# Interface mutations in a minibinder against a Cytophagales methyltransferase domain

The starting design is a 64-residue minibinder that rests two helices and their connecting loop against a methyltransferase domain-containing protein from Cytophagales.

Target sequence: MELSLAIRLIEKGIPPSSDSQTWMDLGAGKGLFTNALASLLPPNSTVYAIDKDPVALRGLTLSNAVITLKKLQKDFVSYDLDAIVANGVLMANALHYVSNKMVFLRQLKKHFSPGSRLIVVEYDTDRANAWVPYPIRYTSLQSLLEQSGFRAVAKMDETPSIFNNNLMYSAVAVYGDDR

Starting binder: GLSYKEQKDMIKKLGKDVMEEYHGSPEQPEAKKVLDALQKILEELEREHRRRNGDDDDDDDRYR

Folding the sequences together gives this model.
């Protein structure tokens, strides 16, 4: 996947702001979406790149970054996360590793304040495989997020995926009341 | 040799790399064939592991 496609998938979920922001990228991997996110944030923002794989984290760098990158070797599936309060959380190809998504979202919300955003990039399918053990199609994600204290849930974009000829979608949700 | 866990982790990583490389690509149909083949290899590896070790009831691969 080209960086330009990763940017297109998530850009509508990042509110315009001149103020620096703090974001968590859960399951950062090789850093494709970490770099996409960093390209969209105002200067002096911070991105926490979180992955259990220390080899992936060692290789992760930001291009053109006036963005502070903080790498954390943590397993987000087991809720092993630092006490960080964030303006947003990105889960690109990461939420499908979580079996009990409702329980996970209850823990994840501890990192949010009202108006914080969750961005999800996932496969629009119910069909699991070894790489996507707990898939969630967009309509199910929308219902789950609405039940979990998120509002303004929307699909931002779609792209072809190699998985069962289904689309990959990007979605955004806003935490808490509209204040 | 590689242990069962190491072989499983390697196959999962290969499939993940294929998925990440070819999303949004015109070459997706060929990449899907590779991913399907890796899935079959992983399933056979898991069946062999269960039969060798007897850690679980091996009947759950077919019937009990």
């Amino acid at each position: 996947m080209e960086l330009s496609l990763a940017i297109r998938l998530i850009e509508k979920g990042i509110p315009p702001s001149s103020d620096s922001q703090t974001w968590m990228d859960l399951g950062a991997g090789k850093g494709l979406f970490t770099n996409a996110l960093a390209s969209l944030l105002p200067p002096n923002s911070t991105v926490y790149a979180i992955d259990k794989d220390p080899v992936a984290l060692r290789g992760l760098t930001l291009s053109n970054a006036v963005i502070t990158l903080k790498k954390l070797q943590k397993d987000f599936v087991s809720y092993d996360l630092d006490a960080i309060v964030a303006n947003g959380v990105l889960m690109a190809n990461a939420l499908h590793y979580v079996s009990n998504k409702m329980v996970f979202l209850r823990q994840l919300k501890k990192h949010f304040s009202p108006g914080s955003r969750l961005i999800v990039v996932e496969y629009d399918t119910d069909r699991a495989n070894a790489w996507v053990p707990y898939p969630i199609r967009y309509t199910s994600l929308q219902s789950l997020l609405e039940q979990s204290g998120f509002r303004a849930v929307a699909k931002m974009d779609e792209t072809p995926s190699i998985f069962n000829n289904n689309l990959m979608y990007s979605a955004v949700a806003v935490y808490g009341d509209d204040r | 040799g590689l242990s069962y866990k190491e072989q499983k982790d390697m196959i999962k990583k290969l499939g993940k790399d294929v998925m990440e490389e070819y999303h949004g690509s015109p070459e997706q149909p060929e990449a899907k064939k590779v991913l399907d083949a890796l899935q079959k290899i992983l399933e056979e590896l898991e069946r062999e592991h269960r039969r060798r070790n007897g850690d679980d009831d091996d009947d759950d691969d077919r019937y009990r």

All structures and outcomes here are computed predictions, untested by experiment.

Binder Met19, Leu35, Leu38 and Gln39 gather around target Trp131, while binder Met19, His23, Gln28, Ala31 and Leu35 cover target Ile162. The end of helix 1 forms backbone hydrogen bonds with target Met1. Each round mutates the running best binder, initially this design.

## The helices around target Trp131 and Lys30

Round 1 combines K16Q in helix 1 with L42E in helix 2. Lys16 grazes target Tyr97 and Trp131, and Leu42 grazes target Ala130. The variant's predicted affinity falls sharply, and no reliable pose emerges. A charge near the hydrophobic cluster may be costly, although either mutation could be responsible.

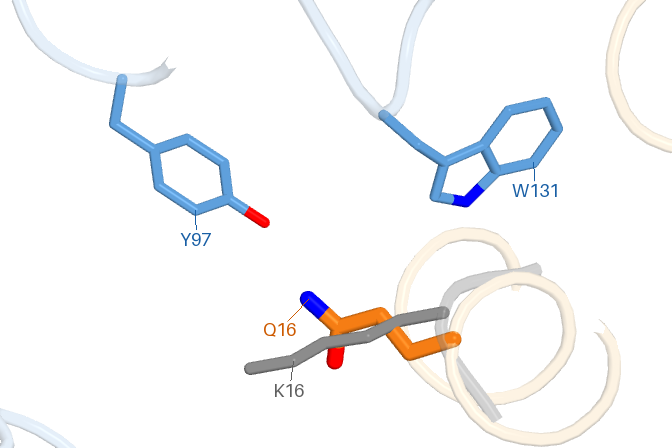
K16Q laid onto the earlier pose beside target Tyr97 and Trp131, with the old side chain gray, the new one orange and target residues blue. Throughout, dashed lines are the polar contacts of just the one model drawn; the description keeps to bonds found in a majority of the models.

Round 2 makes D17E and E21D in helix 1, where Asp17 forms a salt bridge with target Lys30 and Glu21 a backbone hydrogen bond with target Met1. Against the running best, predicted binding is about tied. The pose shifts, Asp21 takes over the bridge, and binder Met19 and Gln28 leave target Ile162. Either position seems able to supply the acid.

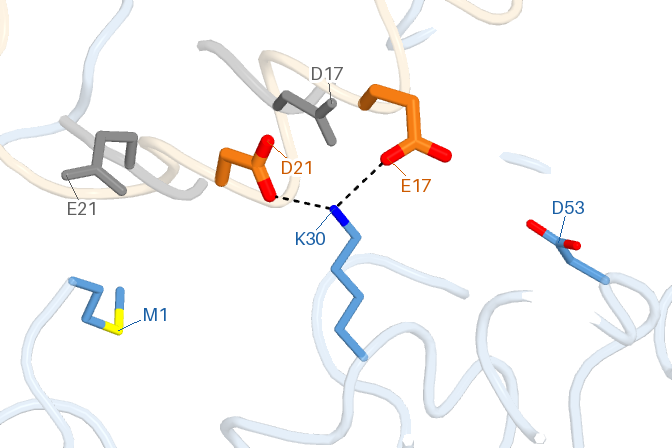
E21D and D17E with target Met1, Lys30 and Asp53.

Round 3 pairs K16R, at the lysine skirting target Tyr97 and Trp131, with E20D, at a helix 1 glutamate whose backbone bonds to target Met1. The modelled binder is about as sticky as before. Arg16 stays peripheral and Asp20 has no stable contact, suggesting that this bond is dispensable here.

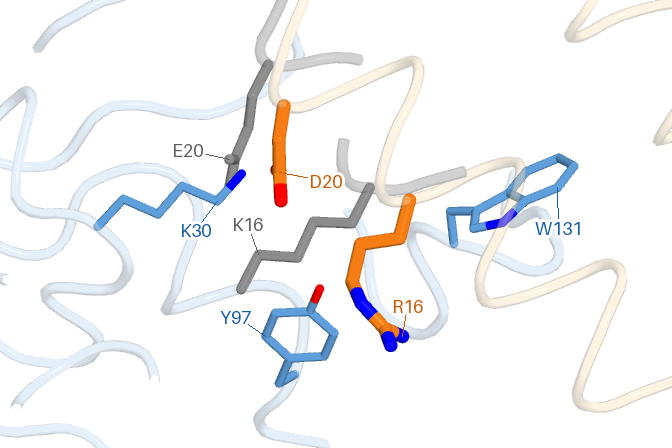
K16R and E20D with target Lys30, Tyr97 and Trp131.

Round 4 introduces L35M and L38W in helix 2. Both leucines lie against target Trp131, and Leu35 also meets target Ile162. Predicted affinity drops steeply, and the binder cannot be placed with confidence. A bulky indole may crowd the cluster, but its effect is not separated from the methionine's.

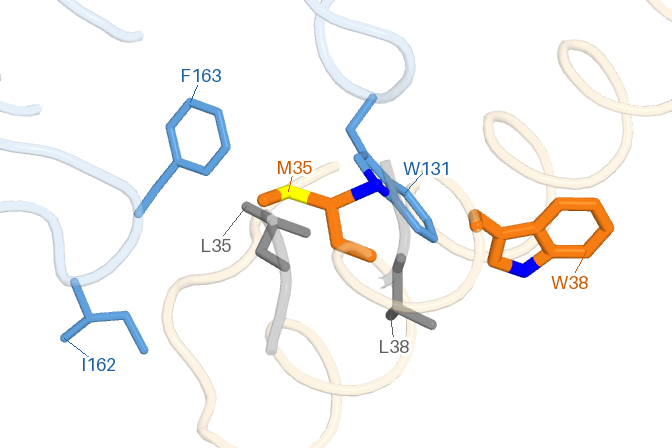
L35M and L38W with target Trp131, Ile162 and Phe163.

## The connecting loop and the tail

Round 5 makes H23F in the loop and R64Y at the C-terminus. His23 touches target Met1, Ser161, Ile162 and Met168 and hydrogen-bonds to Tyr123; binder Arg64 has no lasting partner. In predicted binding, the advantage goes to the variant, which becomes the running best. In a shifted pose, Phe23 bonds through its backbone to target Glu2 and nestles among target Leu5, Leu9, Leu32, Phe33 and Met168. Tyr64 settles on a patch including target Phe76, Val77 and Tyr97, hydrogen-bonding to Asp75. Burial of either ring could explain the gain.

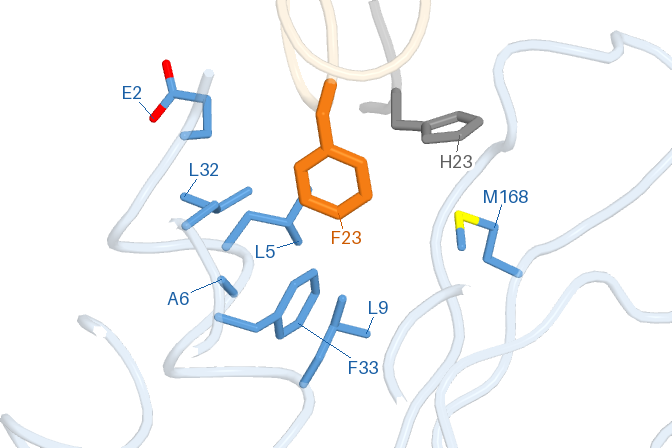
H23F with target Glu2, Leu5, Leu9, Leu32, Phe33 and Met168.

Round 6 applies F23Y to that nestled ring and R62I to the tail, where Arg62 pairs with target Asp75 and touches Val77 and Tyr97. The mutations render the modelled binder less sticky. Tyr23 meets target Met1, Asn93 and Met168 and leaves the leucines, while Ile62 disengages. The hydroxyl may suit the nonpolar patch poorly, and isoleucine cannot form a salt bridge.

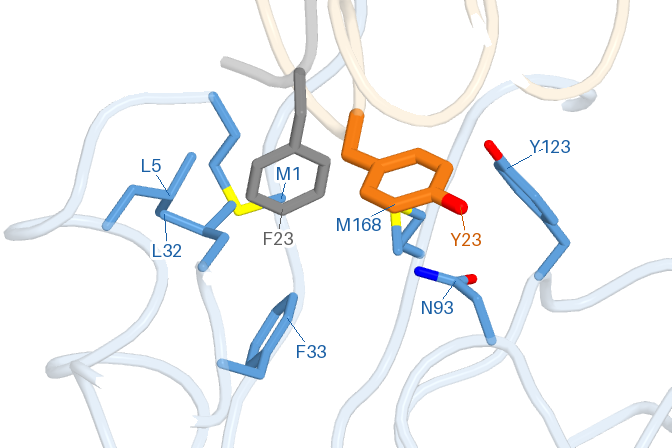
F23Y with target Met1, Leu5, Leu32, Asn93 and Met168.

Round 7 combines K12L and Y64R. Lys12, in helix 1, makes a backbone hydrogen bond to target Trp131, and Tyr64 holds the tail near target Asp75. The variant's computed affinity decreases. Leu12 keeps the bond and adds packing, but the pose shifts, Arg64 comes free and binder Arg62 loses its bridge. Release of the tail is the likelier cause.

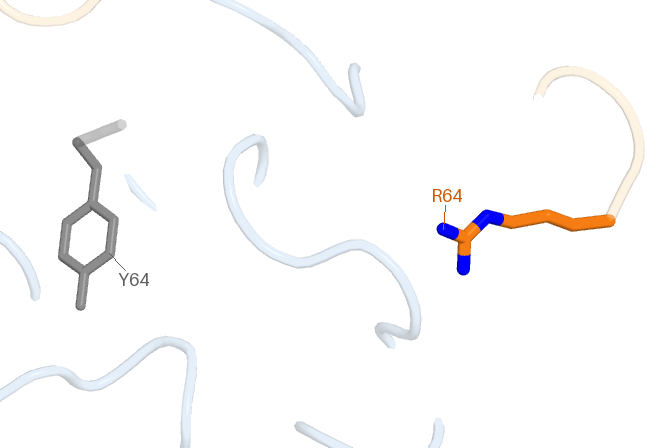
Y64R with the old binder laid onto the new pose and no target residue near enough to draw.

Round 8 makes D17H and F23M. Asp17 now only brushes target Lys30, while Phe23 sits among the target's leucines. Predicted binding favors the running best. His17 remains marginal, and Met23 bonds to the backbone of target Met1 and touches Met168 but misses the leucines. Binder Gln28 and Leu35 also lose packing on target Ile162 and Phe163, respectively, which may contribute.

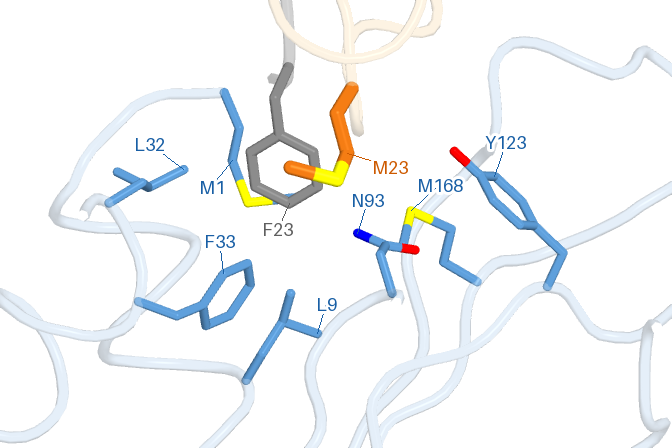
F23M with target Met1, Leu9, Leu32, Phe33 and Met168.

## The contacts near target Ile162 and Met1

Round 9 introduces K32G and L35I in helix 2. Lys32 leans on target Asn164, and Leu35 on target Trp131, Ile162 and Phe163. The binder is predicted to become stickier, and both mutations are carried forward. Gly32 grazes target Ile162, Ile35 retains target Trp131 and Phe163, and binder Gln39 moves to target Asn129 and Ala130. The helix may seat better, though with salt bridges lost elsewhere the contacts give no clear explanation.

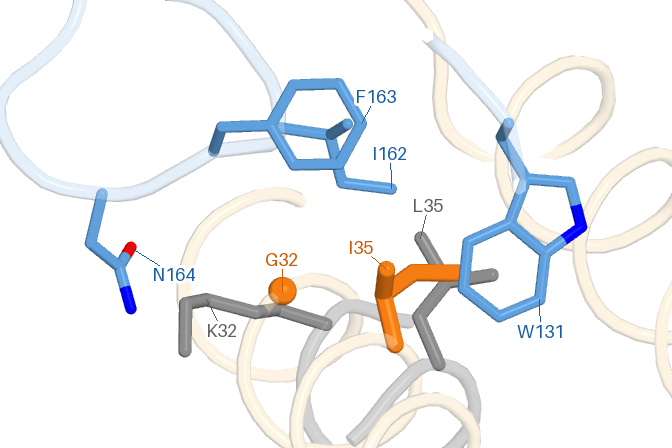
L35I and K32G with target Trp131, Ile162, Phe163 and Asn164.

Round 10 pairs V18I with F23T. Val18, in helix 1, skims target Ile162, and Phe23 contacts target Glu2, Leu5, Leu32, Phe33 and Met168. Predicted affinity increases, making this the running best. Ile18 stays marginal, while Thr23 and binder Glu20 both form backbone hydrogen bonds with target Met1. This double hold may help; the bond from position 23 alone seems insufficient, since Met23 also makes it.

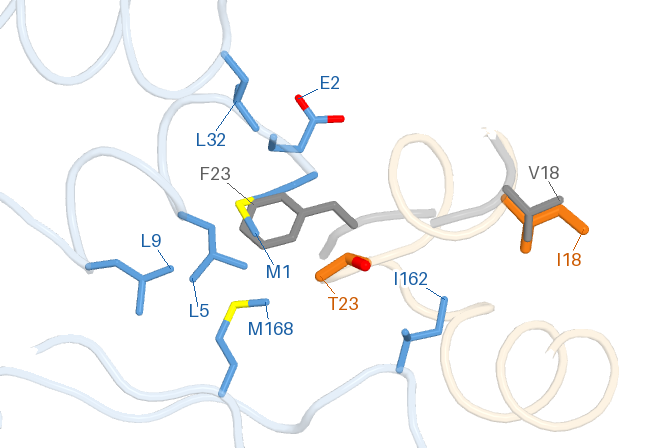
F23T and V18I with target Met1, Glu2, Leu5, Leu32, Ile162 and Met168.

## The faces toward the target's Trp131 and Ile162 loops

Round 11 makes K12R and G15P in helix 1, where Lys12 has its backbone bond to target Trp131 and Gly15 lightly touches the same residue. In predicted binding, the running best has a large advantage. Arg12 keeps the bond and Pro15 presses on the tryptophan, but binder Glu20 loses its salt bridge with target Lys30. Proline, lacking an amide hydrogen, plausibly distorts the helix.

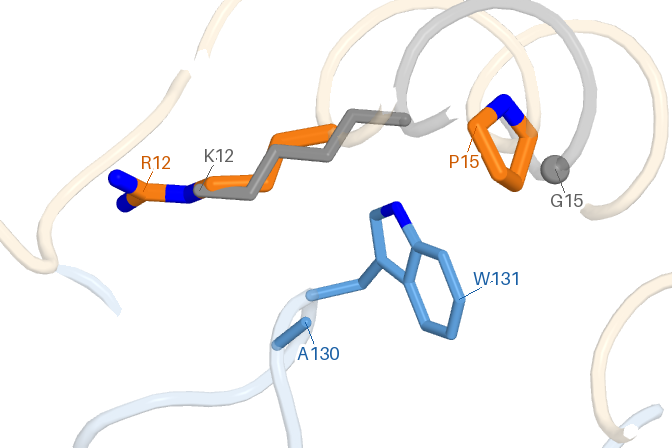
K12R and G15P with target Ala130 and Trp131.

Round 12 combines G32Y and Y64W. Gly32 brushes target Ile162 and Asn164, and Tyr64 by now has no persistent contact. The modelled binder becomes less sticky. Trp64 stays free and Tyr32 reaches target Phe163 and Asn164, but binder Ile35 loses target Ile162 and binder Gln39 loses target Asn129. The ring may wedge its neighbors away.

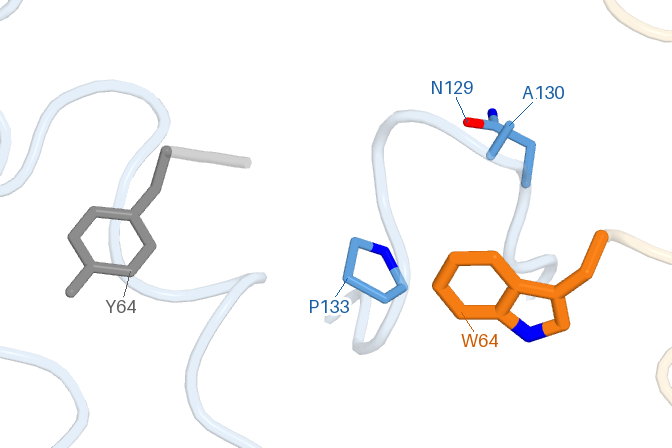
Y64W with the old binder laid onto the new pose, beside target Asn129, Ala130 and Pro133.

Round 13 introduces A31Y, at a helix 2 alanine resting on target Ile162, and Y64N in the free tail. Computed affinity decreases greatly. Neither new residue holds a contact, binder Glu20 and Thr23 lose their bonds to target Met1, and the bridge to target Lys30 breaks. A space suited to a methyl group probably cannot accept tyrosine.

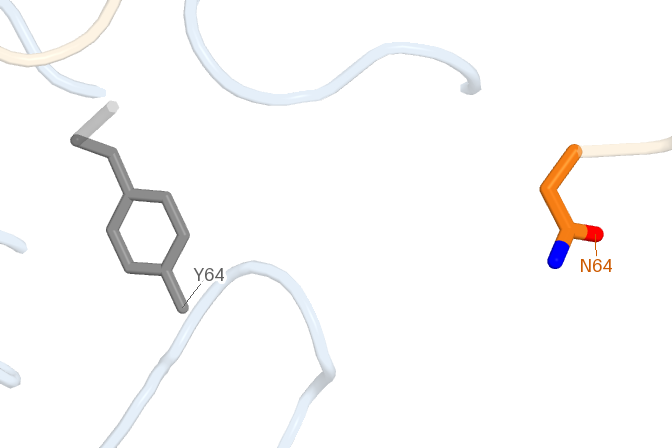
Y64N with the old binder laid onto the new pose and no target residue within drawing range.

Round 14 makes K16M, at the edge of target Trp131, and Y64A, at the unengaged terminus. Predicted binding is roughly level with the running best, which is retained. Met16 packs against the tryptophan without evident benefit, and Ala64 stays free. Both positions appear to contribute little at this stage.

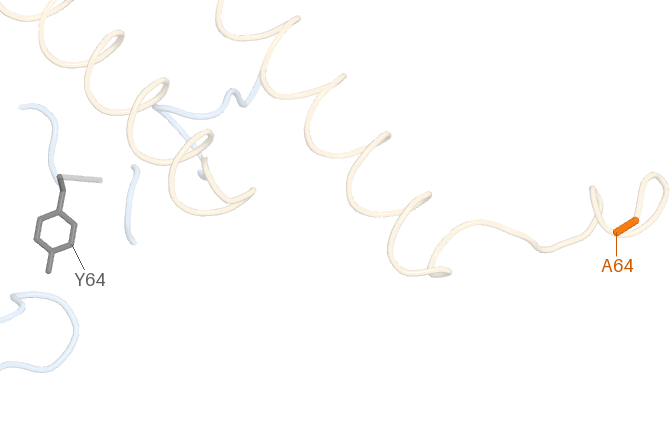
Y64A with the old binder laid onto the new pose and no target residue close enough to show.

Round 15 pairs T23D with Y64R. Thr23 touches target Met1 and bonds to its backbone, whereas Tyr64 is unattached. The mutations make the binder less sticky in the prediction. Arg64 finds no partner, and Asp23 turns to target Tyr123, Ile162 and Met168, while binder Gln28 loses its hydrogen bonds to target Pro160 and Ser161. Those losses, or partial burial of a charge, may outweigh the new contacts.

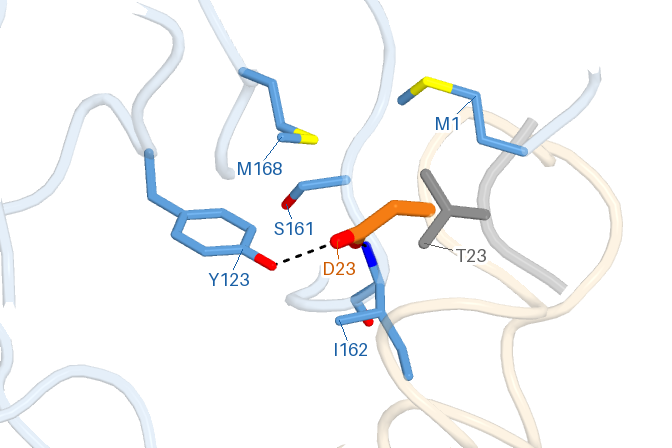
T23D with target Met1, Tyr123, Ser161, Ile162 and Met168.

Round 16 combines G15S and Q39E. Gly15 grazes target Trp131, and Gln39, in helix 2, touches target Asn129 and hydrogen-bonds to the Ala130 backbone. Predicted affinity falls sharply. Both new residues contact target Trp131, Ser15 with a hydrogen bond, yet binder Lys12 loses its own bond there. Glutamate cannot donate a hydrogen bond as glutamine does, and a side chain at position 15 may crowd the tryptophan; either could be responsible.

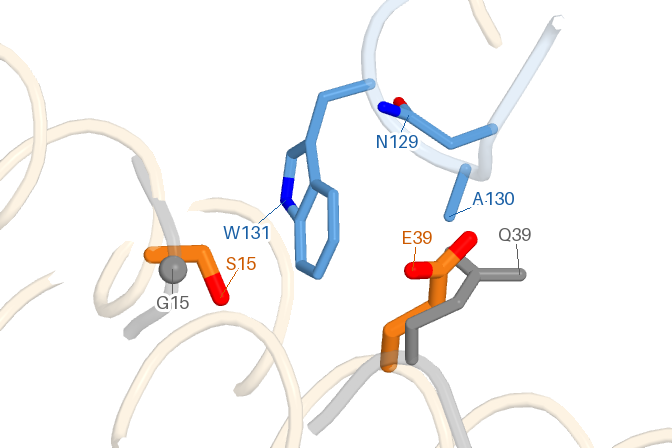
Q39E and G15S with target Asn129, Ala130 and Trp131.

## The whole interface

The overall best is the round 10 design, carrying V18I, H23T, K32G, L35I and R64Y. It is predicted to bind far better than the start, with a confidently modelled interface.

Final binder: GLSYKEQKDMIKKLGKDIMEEYTGSPEQPEAGKVIDALQKILEELEREHRRRNGDDDDDDDRYY

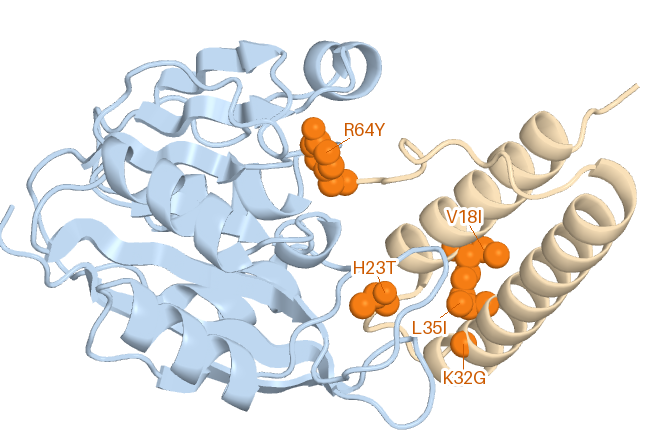
The final complex, with the target pale blue, the binder pale orange and side chains that differ from the start as orange spheres.

The predictions favor a compact nonpolar surface over target Trp131, Ile162 and Phe163, supplied by binder Met19, Ala31, Ile35, Leu38 and Leu42. Polar contacts surround it: binder Lys12 with target Trp131, binder Gln28 with target Pro160 and Ser161, binder Asp36 with target Asn164, and binder Gln39 with target Ala130. Binder Glu20 and Thr23 hold the backbone of target Met1, and the glutamate also pairs with target Lys30.

On the binder, the predictions favor small residues at 15, 31 and 32, a neutral amide at 39, and threonine at 23, where phenylalanine offers a different set of contacts. Tyr64 seems to matter only while the tail is docked. They disfavor proline or serine at 15, large rings at 31, 32 or 38, and acids at 23, 39 or 42. Because every round changes two residues, these single-position preferences remain inferences.